Side-chain changes in a nanobody against an NTF2 fold protein

The starting design is a nanobody (VHH) modelled against an NTF2 fold domain-containing protein from Chloroflexota. It sits mostly on the target's strands, using all three CDRs and a little of its framework. All structures and outcomes here are computed, and none has been measured in a lab.

Target: MESSAKNHVCSSVYSQFPEVRGSNPTITTLPGDKFQLIFHGKVKTADGKTMDRTVRVSAAADGRILKMTTSR

Starting design: QVQLVETGGGLVQPGGSLRLSCTASGFTSDDYLDNWVRQAPGKGLEWLSGIFSDGDFIWYADSVKGRFTISRDNAKNTLYLQMNSLQPDDTAVYFCARYVFEPDSSIRKYWGQGTQVTVSS

Predicted starting complex, target first:
């Protein structure tokens, strides 16, 4: 994945999920010239607890975002 | 133990159709990418199509686009490949493969045993 494509994905993710801002994603190749990027962060719930947050992104080689998922 | 089992292979005439099935058992994760891959005689593995576990994104290799359709039935835990307009160069062993996305960012890859598809000229 090219640096400009990675930067485009990171910008979009940080805008939507400020809690993962500054996270350097783990990047894995998927079949068909696609990529998975995993961002980690923490969120504060309404009752004041801190929970781990993972944002998983599937993207094309040019940085087009295909899917975003959050997991526990 | 996790298991993937392909069925539906066989002998078909050029221009014919087949539907392959892959039944999954023993898996506990719901976060995965299912794939169809084939290996023609004397050749390497060729990835054909992928579908995420929630079905919201599907893509194909150019060689099969428009002829093959991937789908899944989550109630039956079964992956399908509908193959239309089959030609002799589609002759191969067809495998299903599951890429499980783990919380630690690793990907665990599981493979079925394969099912033979033969298209006679």
């Amino acid at each position: 994945m090219e640096s400009s494509a990675k930067n485009h994905v990171c910008s979009s993710v940080y805008s939507q999920f400020p809690e993962v801002r500054g996270s350097n994603p783990t990047i894995t190749t998927l079949p068909g010239d696609k990529f998975q990027l995993i961002f980690h962060g923490k969120v504060k719930t309404a009752d004041g607890k801190t929970m781990d947050r993972t944002v998983r992104v599937s993207a094309a080689a040019d940085g087009r975002i295909l899917k975003m998922t959050t997991s526990r | 133990q996790v298991q993937l089992v392909e069925t539906g292979g066989g002998l078909v005439q050029p221009g014919g159709s087949l539907r392959l099935s892959c039944t999954a058992s023993g898996f506990t994760s719901d976060d995965y990418l299912d794939n169809w891959v084939r290996q023609a005689p004397g050749k390497g593995l060729e990835w054909l199509s992928g579908i995420f576990s929630d079905g919201d994104f599907i893509w194909y290799a150019d060689s099969v686009k428009g002829r093959f359709t991937i789908s899944r039935d989550n109630a039956k835990n079964t992956l399908y490949l509908q193959m239309n307009s089959l030609q002799p160069d589609d002759t191969a062993v067809y495998f299903c493969a599951r890429y499980v996305f783990e919380p630690d960012s690793s990907i665990r890859k599981y493979w079925g045993q394969g099912t033979q598809v033969t298209v006679s000229s």

Numbering is sequential along each chain, with no antibody scheme. In CDR1, binder D31 forms a salt bridge with target R56. In CDR2, F52 rests on target S58 and K67, D54 pairs with that same lysine, and F57 lies against target L66. Binder W59 hydrogen bonds to the backbone of target P31 and leans on target K34, while framework W47 covers target P31 and G32. In CDR3, Y99 also meets target P31, F101 spans target L30, Q36 and R56, S105 touches target I38 and hydrogen bonds to target H40, and I107 reaches target T28.

Each trial changes the binder, working from the best design so far, the current lead.

Trial 1 combines F101->T, S105->N and I107->D, altering the CDR3 contacts with target L30, Q36, R56, I38, H40 and T28. Predicted affinity falls sharply, and the binder can no longer be placed reliably. Trading two hydrophobic side chains for polar ones probably costs useful packing, though the three changes cannot be separated.

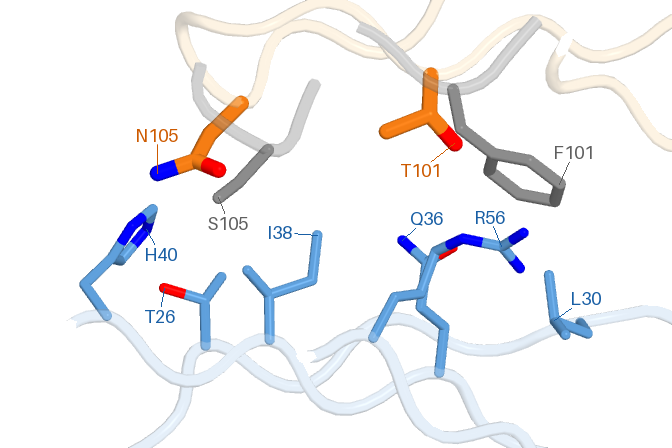
F101->T and S105->N laid onto the earlier pose, with old side chains in gray, new ones in orange, and target residues including L30, I38 and R56 in blue. The close-ups each come from a single predicted structure, whose polar contacts are dashed; a bond that most other predictions lack is treated as absent in the text.

Trial 2 is F57->Y, adding a hydroxyl to the ring that lies on target L66. The calculation favors it, and it becomes the current lead. The tyrosine keeps L66 and also reaches target K34. Nearby, binder F52 picks up target L66, and a hydrogen bond from binder S53 to target K67 replaces the salt bridge from binder D54. CDR2 may be settling into a better position, but the contacts do not single out a cause.

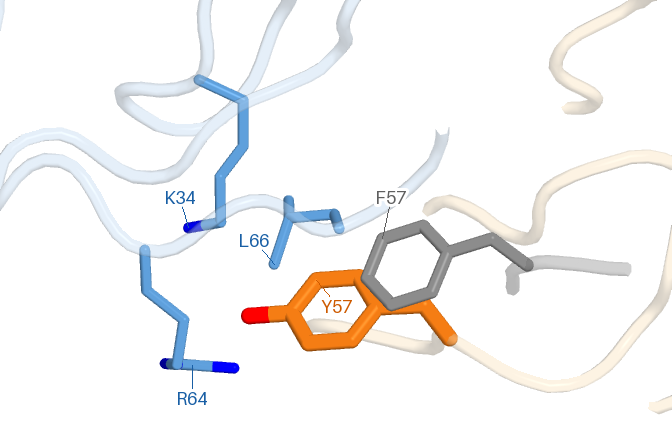
F57->Y beside target K34, R64 and L66.

Trial 3, F52->W, enlarges the ring resting on target S58, L66 and K67. It comes out behind in the prediction. Of those partners the tryptophan keeps only K67, and binder Y57 loses target K34. The indole is probably too bulky for this spot and disturbs its neighbors.

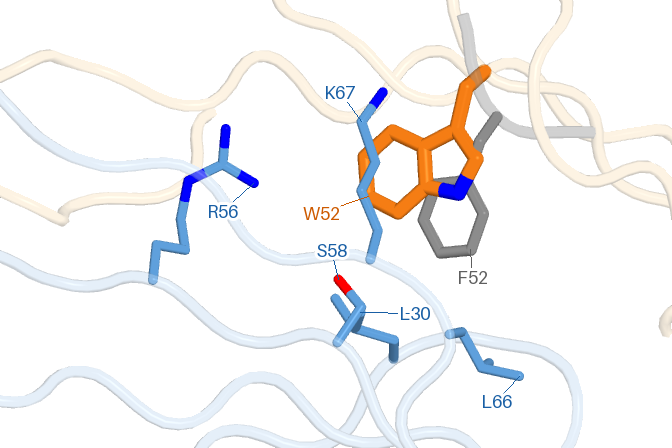
F52->W with target S58, L66 and K67.

Trial 4 makes the change Y57->V, where the tyrosine touches target K34 and L66. Predicted affinity is about the same, so the lead keeps its tyrosine. Valine holds on to L66 alone, and binder D54 regains its salt bridge with target K67. This suggests that a modest hydrophobic side chain is enough here, and that neither the ring nor the lysine contact is essential.

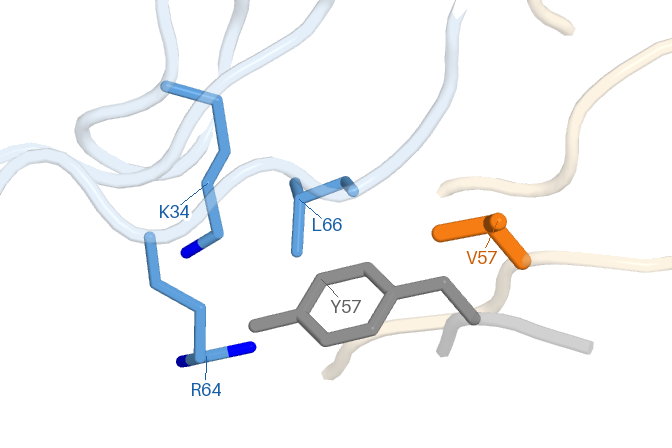
Y57->V next to target K34, R64 and L66.

Trial 5 pairs D31->E with I58->S. In the current lead the aspartate bridges target R56 and K67, while the isoleucine has no lasting contact with the target. The pair is predicted to stabilize the complex, and both changes carry forward. Binder E31 keeps the bridge to target R56 and rests on target T69, and the new serine makes no steady contact either. Binder D54 pairs with target K67 again, and binder I107 returns to target T28. The gain could come from the longer acid or from an indirect effect of the serine on CDR2.

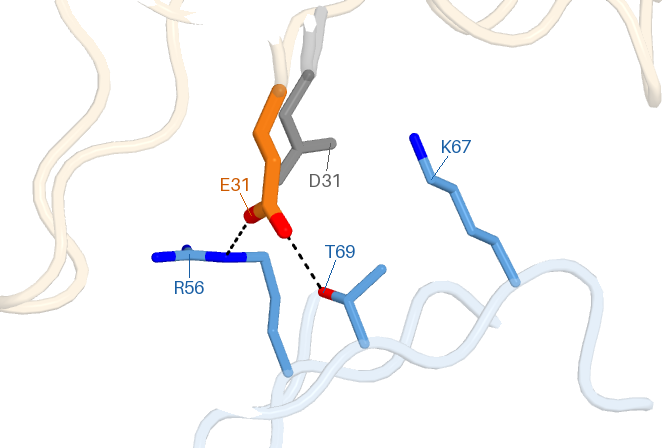
D31->E among target R56, K67 and T69.

Trial 6 applies F52->W to this new lead, in which the phenylalanine contacts target S58 and K67. The calculation strongly disfavors it. The tryptophan now touches target L30, Q36 and K67 but leaves target S58, and binder E31 loses target T69. Reaching more residues need not mean fitting better, and the larger ring probably cannot sit where phenylalanine does.

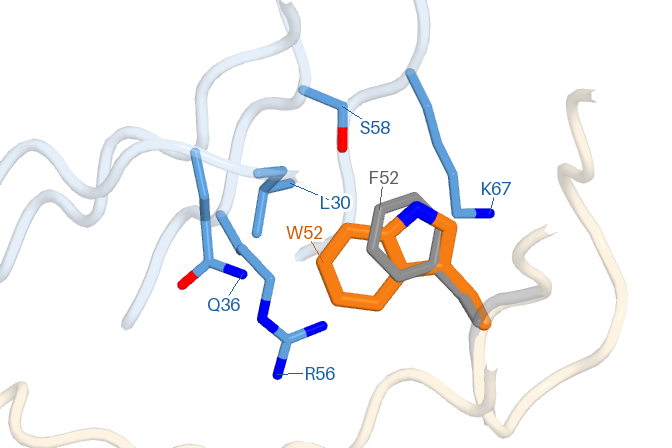
F52->W near target L30, Q36, S58 and K67, with the old binder laid onto the new pose.

Trial 7 brings together F52->N, Y57->G and S105->Q. The two rings cover target S58, K67, K34 and L66, and the serine touches target I38. The variant comes out far behind in the prediction. It has no trustworthy pose to inspect, but stripping two aromatic side chains from CDR2 is a plausible cause.

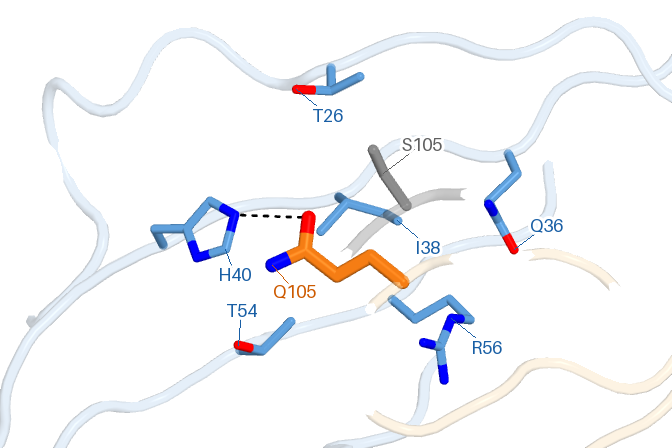
S105->Q with target Q36, I38 and H40.

Trial 8 tests E31->P and Y99->R, replacing the acid that meets target R56 and T69 and the ring on target P31. Predicted affinity drops steeply, and the binding arrangement becomes uncertain. Removing an acid and adding a base probably suits this lysine- and arginine-bearing surface poorly, and proline may also distort CDR1.

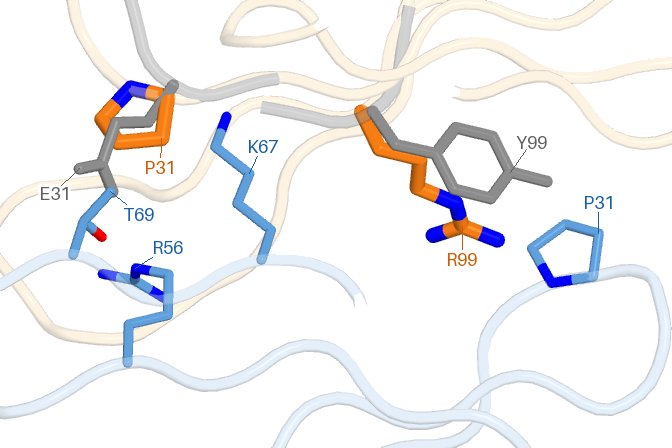
Y99->R and E31->P laid onto the earlier pose, with target P31, R56, K67 and T69.

Trial 9 combines F52->W, S105->G and I107->A. The phenylalanine sits on target S58 and K67, the serine on target I38, and the isoleucine on target T28. Together the changes are predicted to destabilize the complex greatly. The tryptophan keeps both partners, adds target L30 and hydrogen bonds to target S58. However, the glycine only grazes the target, the alanine has no steady contact, and binder F101 loses target R56. Tryptophan is a likely contributor given its earlier results, and a looser CDR3 may add to the cost.

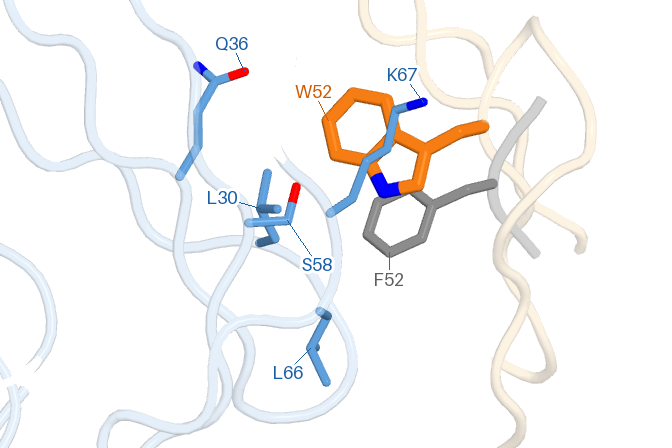
F52->W against target L30, S58 and K67.

Trial 10 makes the changes E31->D, E102->D and S105->G. Beforehand, binder E31 meets target R56 and T69, binder E102 has a backbone hydrogen bond with target R56, and the serine touches target I38. Predicted affinity rises, and this variant becomes the current lead. The restored D31 bridges both target R56 and K67 and hydrogen bonds to target T69. Binder G105 makes a backbone hydrogen bond with target Q36, while binder D102 only brushes the arginine. The short acid may fit well between the two basic residues, and glycine may let the CDR3 backbone come closer, but no single change can take the credit.

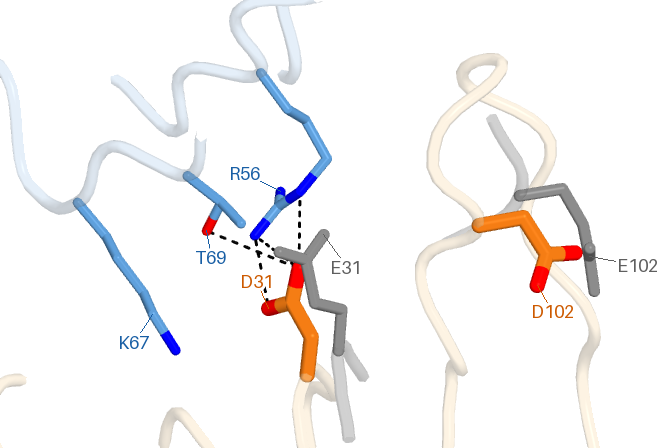
E31->D and E102->D with target R56, K67 and T69.

Trial 11 is Y57->G alone, removing the side chain on target K34 and L66. It is heavily disfavored by the calculation. Glycine makes no steady contact, and binder D31 loses its hydrogen bond to target T69. Since valine is tolerated in an earlier lead, the position seems to need some nonpolar bulk against the leucine, and glycine may also make the loop too flexible.

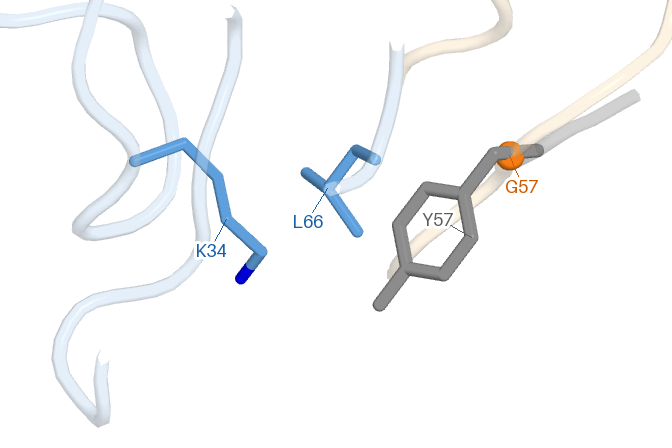
Y57->G beside target K34 and L66.

Trial 12, D104->N, neutralizes a CDR3 residue with no persistent target contact. It comes out roughly level in the prediction and is not carried forward. The asparagine likewise finds no steady partner, although binder P103 gains a backbone hydrogen bond with target T54. The charge here appears to matter little.

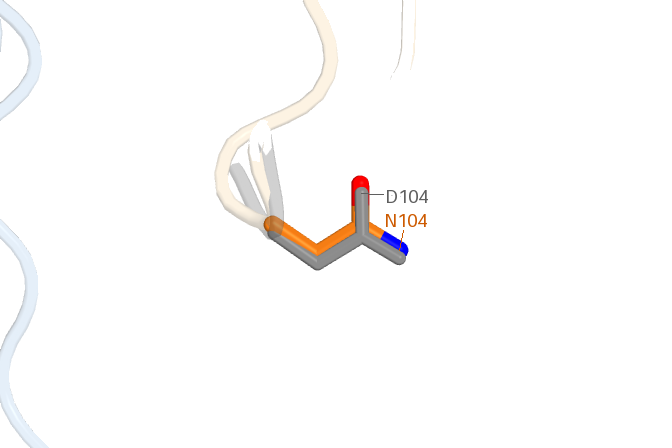
D104->N, with no target residue close enough to be drawn.

Trial 13 combines D31->Q, F52->Q and Y99->I. The acid engages target R56, K67 and T69, the phenylalanine covers target S58, L66 and K67, and the tyrosine lies on target P31. There is a large fall in predicted affinity, and no dependable pose emerges. Each CDR has a contact residue altered, so the lost charge and either lost ring could all contribute.

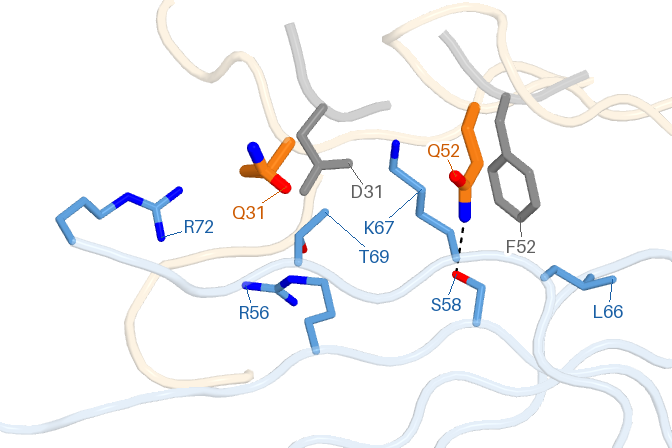
F52->Q and D31->Q with target R56, S58, L66, K67 and T69.

Trial 14 pairs N35->D with F101->S. The asparagine only skims target P31, whereas the phenylalanine presses on target L30 and R56. The pair is predicted to destabilize the complex severely, leaving the binder's position unresolved. As in trial 1, a small polar residue replaces binder F101, which points to that ring, though a new charge at the base of CDR1 could also be costly.

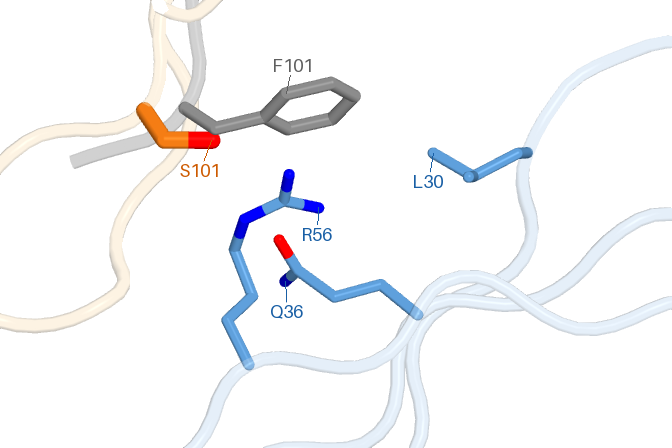
F101->S laid onto the earlier pose, with target L30, Q36 and R56.

Trial 15 tests W59->V, Y99->K and G105->T. The tryptophan hydrogen bonds to the backbone of target P31 and G32 and leans on target G32 and K34. The tyrosine touches target P31, and the glycine has its backbone bond with target Q36. This variant lands well behind in the prediction, with no reliable placement. Valine cannot supply the indole's hydrogen bond donor, and lysine adds positive charge near a basic surface, so the hold around the target's proline probably suffers.

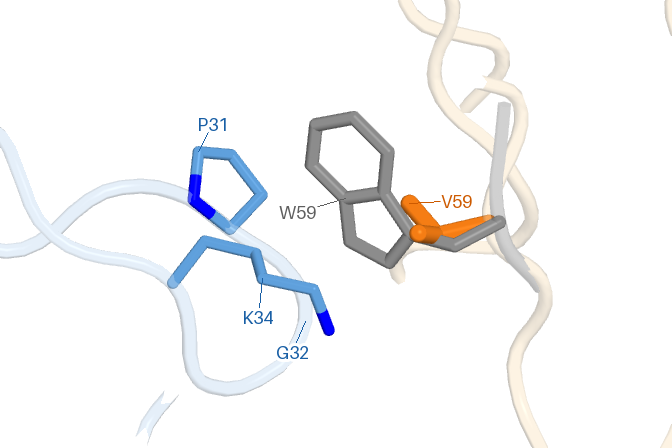
W59->V laid onto the earlier pose, with target P31, G32 and K34.

Trial 16 combines D31->E, D54->N and G105->R. Binder D31 engages target R56, K67 and T69, binder D54 is only marginally in touch with that lysine, and the glycine bonds to target Q36. Predicted affinity falls a long way. Yet the glutamate keeps all the aspartate's partners, the asparagine still grazes the lysine, and the new arginine hydrogen bonds to target T26 and H40 while lying on target I38. The contacts do not explain the loss, although the shift toward positive charge may play a part.

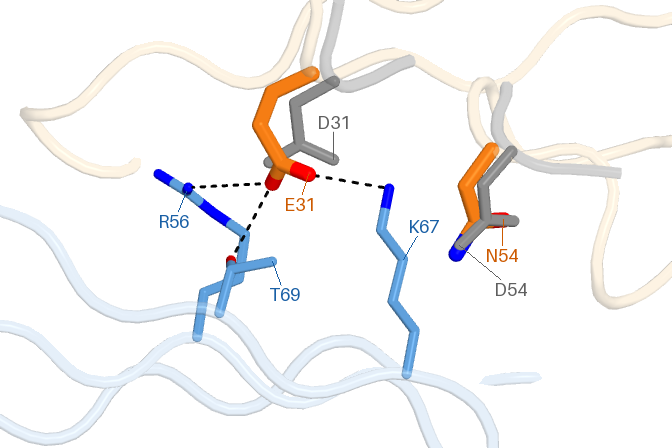
D31->E and D54->N near target R56, K67 and T69.

The best design overall is the one from trial 10, which differs from the start by F57->Y, I58->S, E102->D and S105->G. It comes out far ahead of the start in the prediction, with moderate confidence in its modelled interface.

Final design: QVQLVETGGGLVQPGGSLRLSCTASGFTSDDYLDNWVRQAPGKGLEWLSGIFSDGDYSWYADSVKGRFTISRDNAKNTLYLQMNSLQPDDTAVYFCARYVFDPDGSIRKYWGQGTQVTVSS

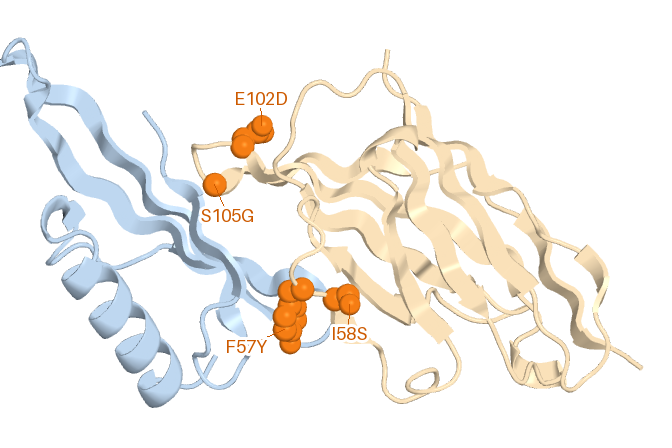
The whole final complex, with the target in pale blue, the binder in pale orange and the side chains that differ from the start as orange spheres.

Against this target, the predictions favor aromatic packing combined with a well-placed acid. The acid belongs at binder position 31, facing target R56 and K67, where aspartate and glutamate each appear in a lead. The clearest evidence is in CDR2: position 52 prefers phenylalanine to tryptophan, and position 57 needs a side chain on target L66, with tyrosine ahead of phenylalanine and valine about level with tyrosine. Binder W47, W59 and Y99 gather around target P31, and binder F101 covers target L30 and R56. These rings look worth keeping, although W47 is never varied and the others change only in combinations. Glycine at binder position 105 allows a backbone bond to target Q36, but its benefit is also not isolated.

The predictions disfavor tryptophan at binder position 52, glycine at 57, and combinations that replace the interface rings with small or polar residues. More tentatively, they argue against adding positive charge where the binder faces this basic surface.